Interviewer: The target is a Bacteroidota acylphosphatase: MKTIRIRVTGKVQGVFYRKTAKDRAIELGVTGWVRNEDDGSVTIEATGDPEQLINLVAWCADGPPRAIVEDVKVENIPFQDFPHFMSER

The starting nanobody, numbered sequentially, is: QVQLQESGGGLVQAGGSLRLSCTASGRGFRPNIMGWFRQAPGKDREFVAAIDWETGRTDNAGSVKGRFTISRDNAKNTVYLQMNSLKPEDTAVYYCAALIVDYDEGNEIYLYWGQGTQVTVSS

This is the structural model for those sequences.
Amino acid sequence: MKTIRIRVTGKVQGVFYRKTAKDRAIELGVTGWVRNEDDGSVTIEATGDPEQLINLVAWCADGPPRAIVEDVKVENIPFQDFPHFMSER
Amino acid sequence: QVQLQESGGGLVQAGGSLRLSCTASGRGFRPNIMGWFRQAPGKDREFVAAIDWETGRTDNAGSVKGRFTISRDNAKNTVYLQMNSLKPEDTAVYYCAALIVDYDEGNEIYLYWGQGTQVTVSS
């Protein structure tokens, strides 16, 4: 397992991005969190196996129907063990 | 810019085998996770298999477990999908997908897709 941080830019707030990301993460079995940022972006931290992580990043590039995803940036971060996937404030 | 080039698709009889290849090429990059998805007509894209580039750990979708094997050649930046005991339901366009570290972009990781290769399994 490894932990990644995903930054999503575009028209990605106010379009149910966090709720839909949480639903997809739970379906995939990924743990972590999703948060809106003050600059209009969305940040996700996610822990999982290769299948779970590549699936989640692929979903992030699509987003929910009303989102306009302009960029998806990923970075490896130190491993974190999350109890489940949460939507953060 | 990094490009993914798939090869190895084609027409095969049920019970047969195919080996797909996907090579990452470009400048200043390193694979992080590479894998395969597939999409049959009228269906959603489906995960098939993935490999962690550093550890070699693999994951397979349940529908292909025991029949498909993912592997890699680090020196060639190439991932393989060995597909055995093929069934008509394996018919799809197979896409290479990769999370790739881009040294020219501050070591950020991006998702790349190949253009797809058709696999058709006849009975």

Designer: All structures and effects here come from computational prediction, and none is confirmed by experiment.

Interviewer: What does Y110R do in the binder's CDR3?

Designer: It is predicted to be very helpful and becomes the current lead. Tyrosine rests against target K73, whereas arginine forms a salt bridge with D71 on the same strand. That charge pairing probably explains the gain.

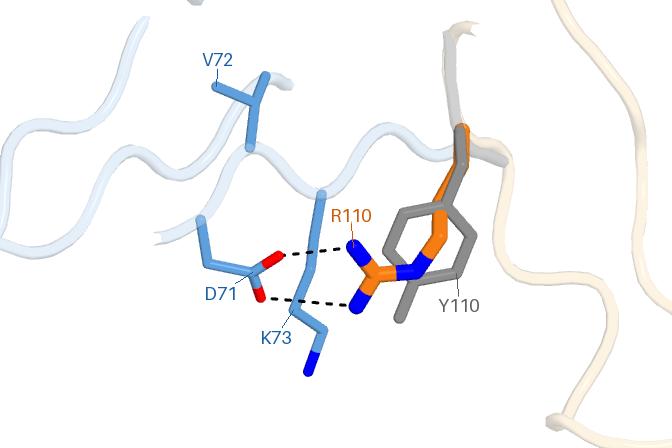
Y110R beside target D71, V72 and K73, with the old side chain gray, the new one orange and target residues blue. The close-ups each come from a single predicted structure, whose polar contacts are dashed; the description keeps to bonds found in a majority of the models.

Interviewer: And A98P, also in CDR3?

Designer: That is computed to be strongly unfavorable. Alanine only grazes target I54, and proline makes no consistent contact. So small a loss explains little; proline may instead distort the backbone at the loop's base.

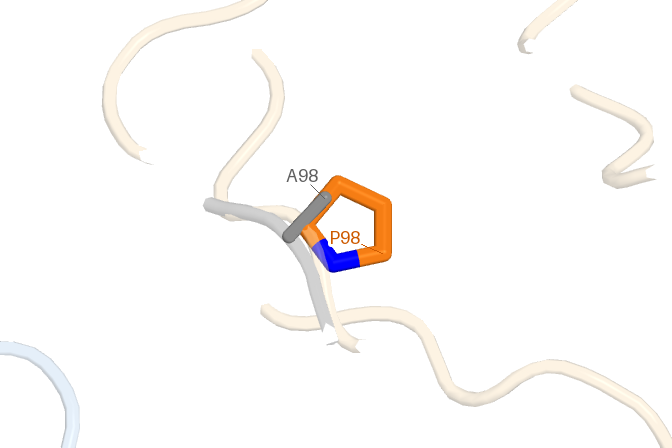
A98P, with no target residue close enough to show.

Interviewer: What about M34S/E105A, in CDR1 and CDR3?

Designer: The pair is predicted to be helpful and joins the lead. Neither original residue reliably meets the target. Serine now brushes target I54, alanine stays clear, and binder D59 slips off target P50. These contacts don't explain the gain, and neither mutation can be credited alone.

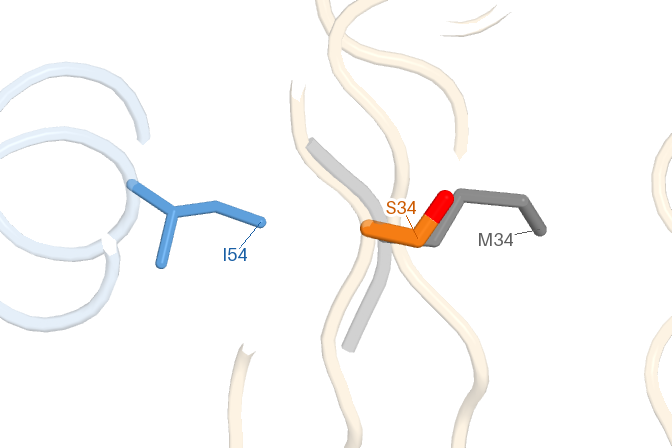
M34S near target I54.

Interviewer: How does D52Y fare in CDR2?

Designer: It is predicted to be very harmful. Aspartate has a salt bridge to target K2. Tyrosine lies against K2, D49 and P50 and hydrogen-bonds to the target's G48 backbone, while binder N32 loses its hydrogen bond to K2. Binder E54 picks up a bridge to that lysine, but apparently this doesn't replace a compact acid at 52.

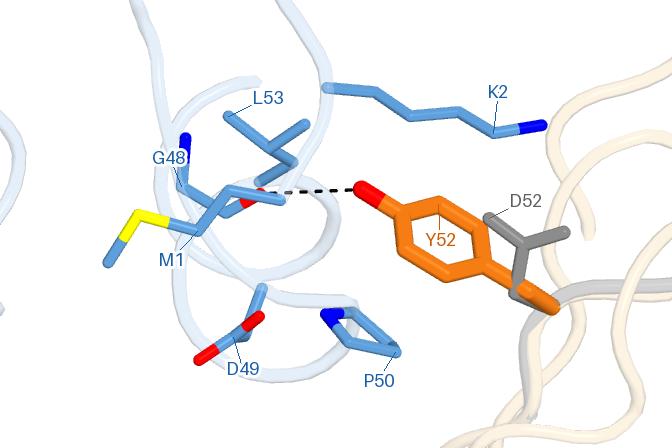
D52Y with target K2, G48, D49 and P50.

Interviewer: Back in CDR3, what comes of R110Q?

Designer: The step is computed to be unfavorable. Glutamine removes arginine's like-charge proximity to target K73, and binder E108 gains a salt bridge there. But it only skims target D71, V72 and K73, suggesting that the lost bond to D71 matters more.

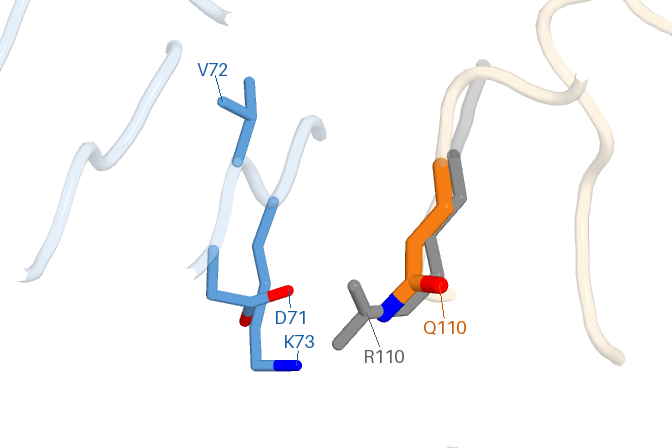
R110Q beside target D71, V72 and K73.

Interviewer: And N32F, in CDR1?

Designer: Predicted to be helpful, it is carried into the lead. Asparagine hydrogen-bonds to target K2 and N76. Phenylalanine nestles against both and reaches I4, while binder E54 gains a salt bridge to K2. The ring plausibly suits the nonpolar surface offered by I4 and the lysine's carbon chain.

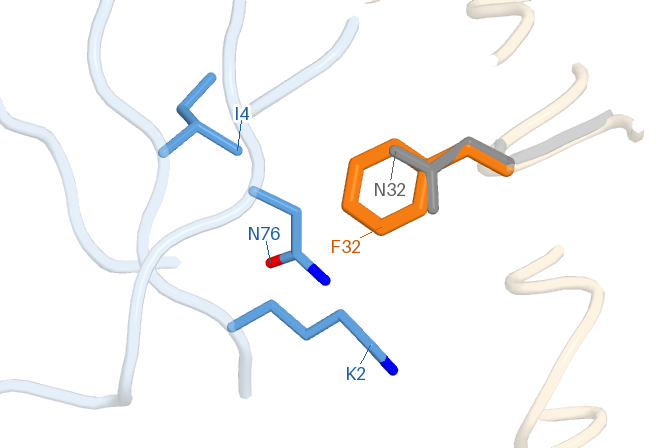
N32F with target K2, I4 and N76.

Interviewer: What happens with A50V/L99F, in CDR2 and CDR3?

Designer: Together they are computed to be unfavorable. Valine extends alanine's contact with target P50 to E51, and phenylalanine extends leucine's contact with target V57 to L53 and I54. However, binder F32 loses target I4, binder I33 loses target L53, and binder F37 loses target N55. The added bulk may displace well-seated neighbors, though either mutation could be responsible.

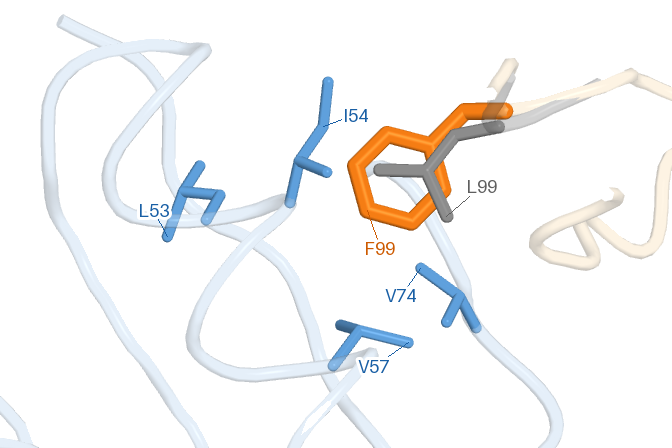
L99F with target L53, I54, V57 and V74.

Interviewer: What about R110H?

Designer: It is predicted to be harmless but no better, so arginine stays. Histidine replaces the salt bridge to target D71 with a hydrogen bond, and binder E108 pairs with target K73. Since tyrosine and glutamine lack such a bond, a direct link to D71 seems to matter more than a full charge.

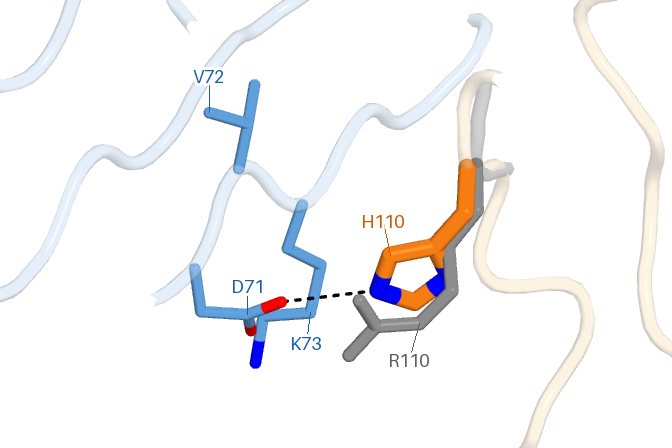
R110H beside target D71, V72 and K73.

Interviewer: How does I33Y do in CDR1?

Designer: It is computed to be strongly unfavorable. Isoleucine sits against P50, L53 and I54 on the target's helix. Tyrosine keeps those and adds K2, but binder F47 comes away from target I54 and N55, and binder R57 from target P50. The ring is probably too large to let its neighbors settle.

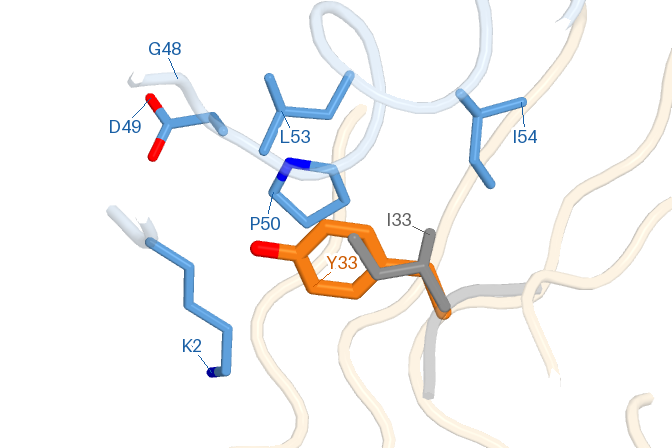
I33Y with target K2, P50, L53 and I54.

Interviewer: And F32Y/A50P, across CDR1 and CDR2?

Designer: This step is predicted to be harmful. Tyrosine keeps target K2 and hydrogen-bonds to N76, but gives up phenylalanine's contact with I4. The binder's new proline touches target E51 instead of target P50, and binder I33 loses target L53. Poorer nonpolar packing may be the cause, but the two effects can't be separated.

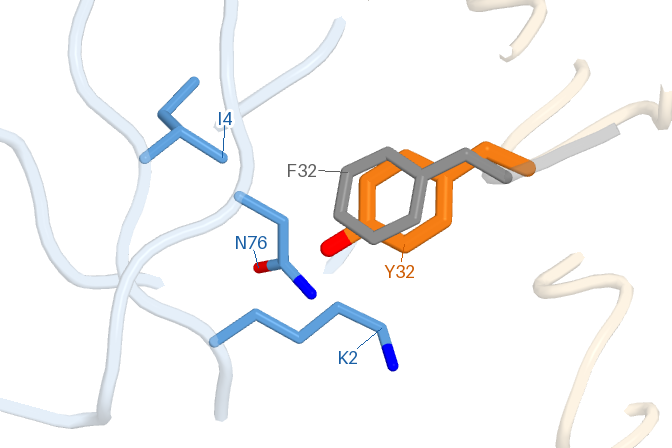
F32Y with target K2, I4 and N76.

Interviewer: What does G35W do, at the end of CDR1?

Designer: It is predicted to be very harmful. Glycine lies just within reach of target I54, and with tryptophan the complex has no reliable predicted arrangement. There are no new contacts to interpret, but a large ring probably cannot fit here.

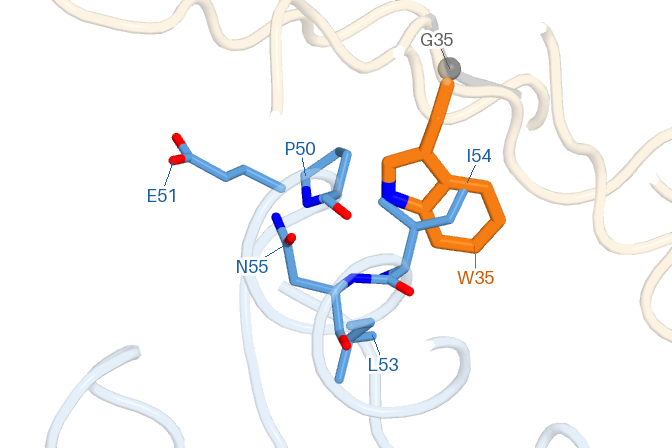
G35W laid onto the earlier design's pose, with target P50, E51, L53, I54 and N55.

Interviewer: What about R57K/L99F, in CDR2 and CDR3?

Designer: The combination is computed to be strongly unfavorable. Arginine lies along target D49 and P50 and forms a salt bridge with D49; lysine keeps the charge but hardly reaches either. Phenylalanine again spreads over target L53, I54 and V57, and binder I33 again loses L53. The missing bridge and crowding could both contribute.

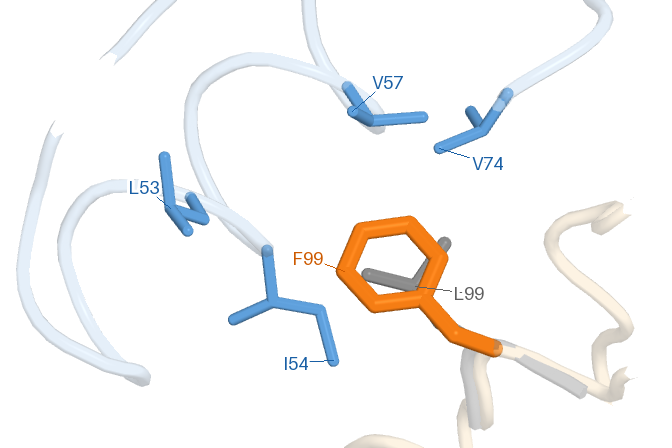
L99F with target L53, I54, V57 and V74.

Interviewer: How does D52Q compare with the current lead?

Designer: It is predicted to be very harmful. Glutamine touches target P50 but forfeits the salt bridge to K2, and binder F47 loses target I54. As with tyrosine, a neutral side chain seems a poor substitute opposite this lysine.

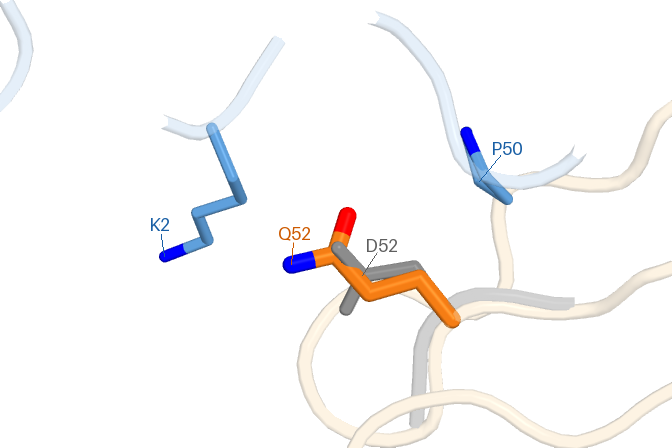
D52Q with target K2 and P50.

Interviewer: And D59L, in CDR2?

Designer: That mutation is computed to be unfavorable. Aspartate sits near the like charges of target D49 and E51, yet hydrogen-bonds to E51's backbone. Leucine removes the repulsion and still touches E51, but cannot make that bond. Binder I33, F47 and A50 also lose helix contacts, and leucine seemingly offers too little in return.

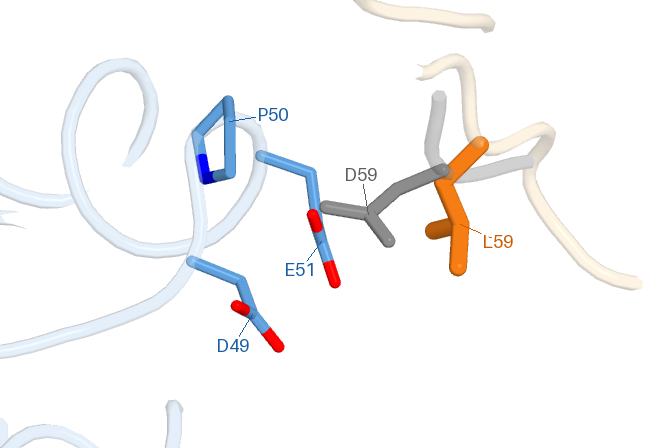
D59L beside target D49, P50 and E51.

Interviewer: What about D59Y?

Designer: It is predicted to be harmless, with no gain, so aspartate remains. Tyrosine also loses the backbone bond, and its neighbors shift as they do with leucine. However, it covers target D49, P50 and E51, and that broader contact may make up the difference.

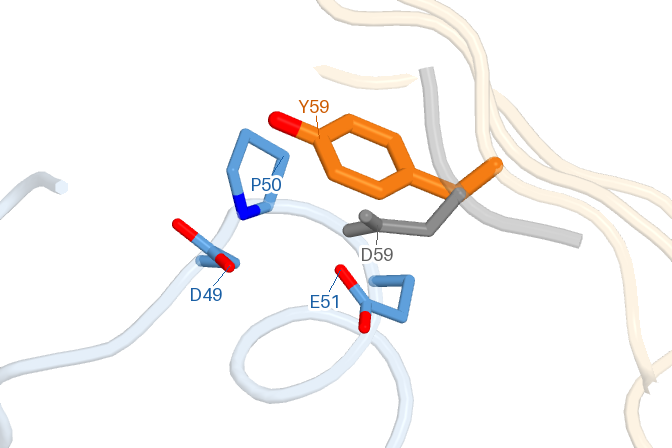
D59Y beside target D49, P50 and E51.

Interviewer: Returning to CDR1, what does I33P do?

Designer: The prediction is that it is very harmful. Proline retains target P50 and I54 but misses L53, and binder F32 loses target I4 and N76. Taken with the tyrosine result, this suggests position 33 needs isoleucine's shape to fit the helix and keep its neighbors in place.

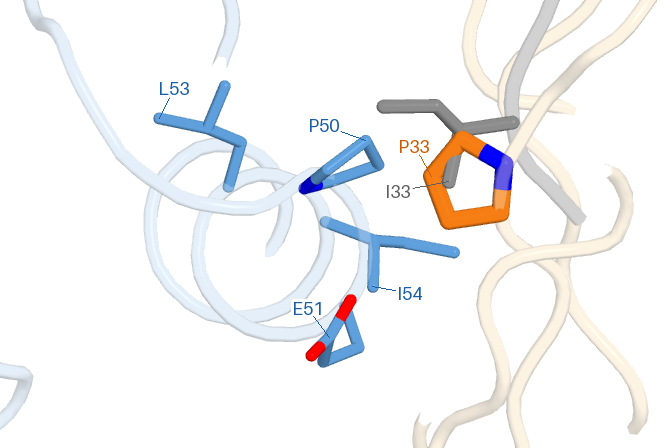
I33P with target P50, E51, L53 and I54.

Interviewer: And F32V/D52E, in CDR1 and CDR2?

Designer: These are computed to be strongly unfavorable together. Valine loses target I4 and N76 and only brushes K2. Glutamate preserves the salt bridge to K2 and adds target P50, while binder I33, F47 and A50 lose helix contacts. Keeping the charge isn't enough here, but the missing ring, the longer acid or both could be responsible.

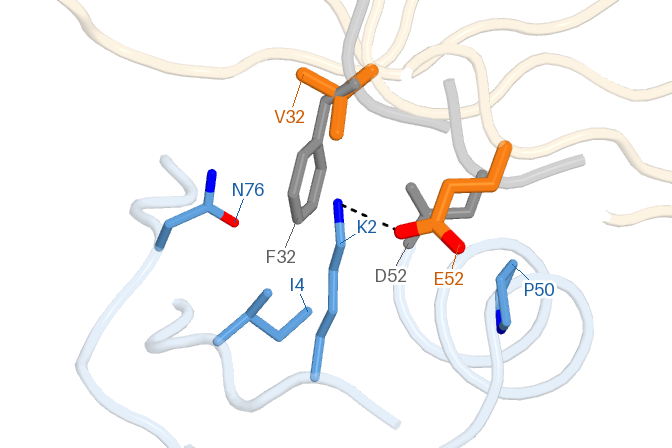
F32V/D52E with target K2, I4, P50 and N76.

Interviewer: What comes of G35N?

Designer: It is predicted to be very harmful. Asparagine presses on target I54, which glycine only grazes, and binder R57 loses its packing against target D49 and P50. As with tryptophan, there appears to be too little room for the side chain.

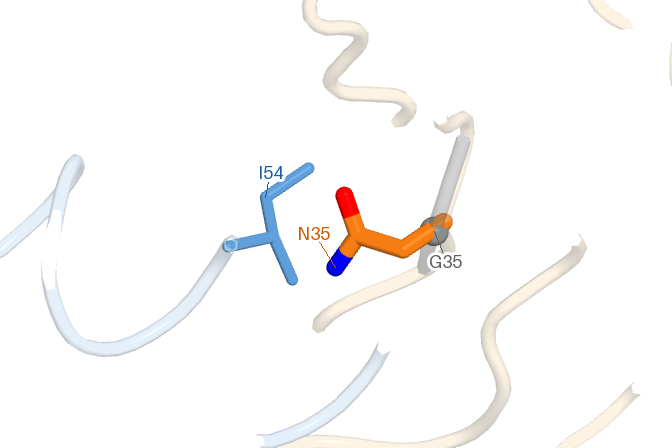
G35N beside target I54.

Interviewer: Which design is best overall?

Designer: The one carrying N32F/M34S/E105A/Y110R, which is computed to be far more favorable than the start and has a confidently predicted interface.

Its sequence is: QVQLQESGGGLVQAGGSLRLSCTASGRGFRPFISGWFRQAPGKDREFVAAIDWETGRTDNAGSVKGRFTISRDNAKNTVYLQMNSLKPEDTAVYYCAALIVDYDAGNEIRLYWGQGTQVTVSS

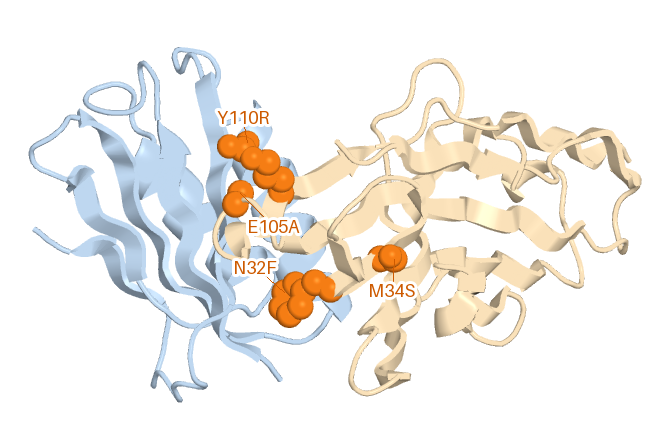
The final complex, with the target pale blue, the binder pale orange and side chains that differ from the start as orange spheres.

Interviewer: What does this target want from a binder?

Designer: The predictions favor a close nonpolar fit over the target's helix from P50 to A58, supplied by binder I33, F37, F47, A50, L99 and L111, with glycine leaving room at 35. On the target's strands, they favor binder F32 against K2, I4 and N76, and retain binder I109's backbone bond to V74.

Around that core, they favor binder D52 facing target K2, supported by binder E54, and arginine or histidine at 110 bonding to target D71. Binder R57 pairs with target D49, though it is only changed alongside another mutation. Position 59 accepts aspartate or tyrosine better than leucine.

They disfavor proline at 33 or 98, added bulk at 33 or 35, and neutral replacements at 52. Combinations that alter 50 or enlarge 99 also fare worse. A side chain that touches more of this target often fares worse when its neighbors lose their own contacts.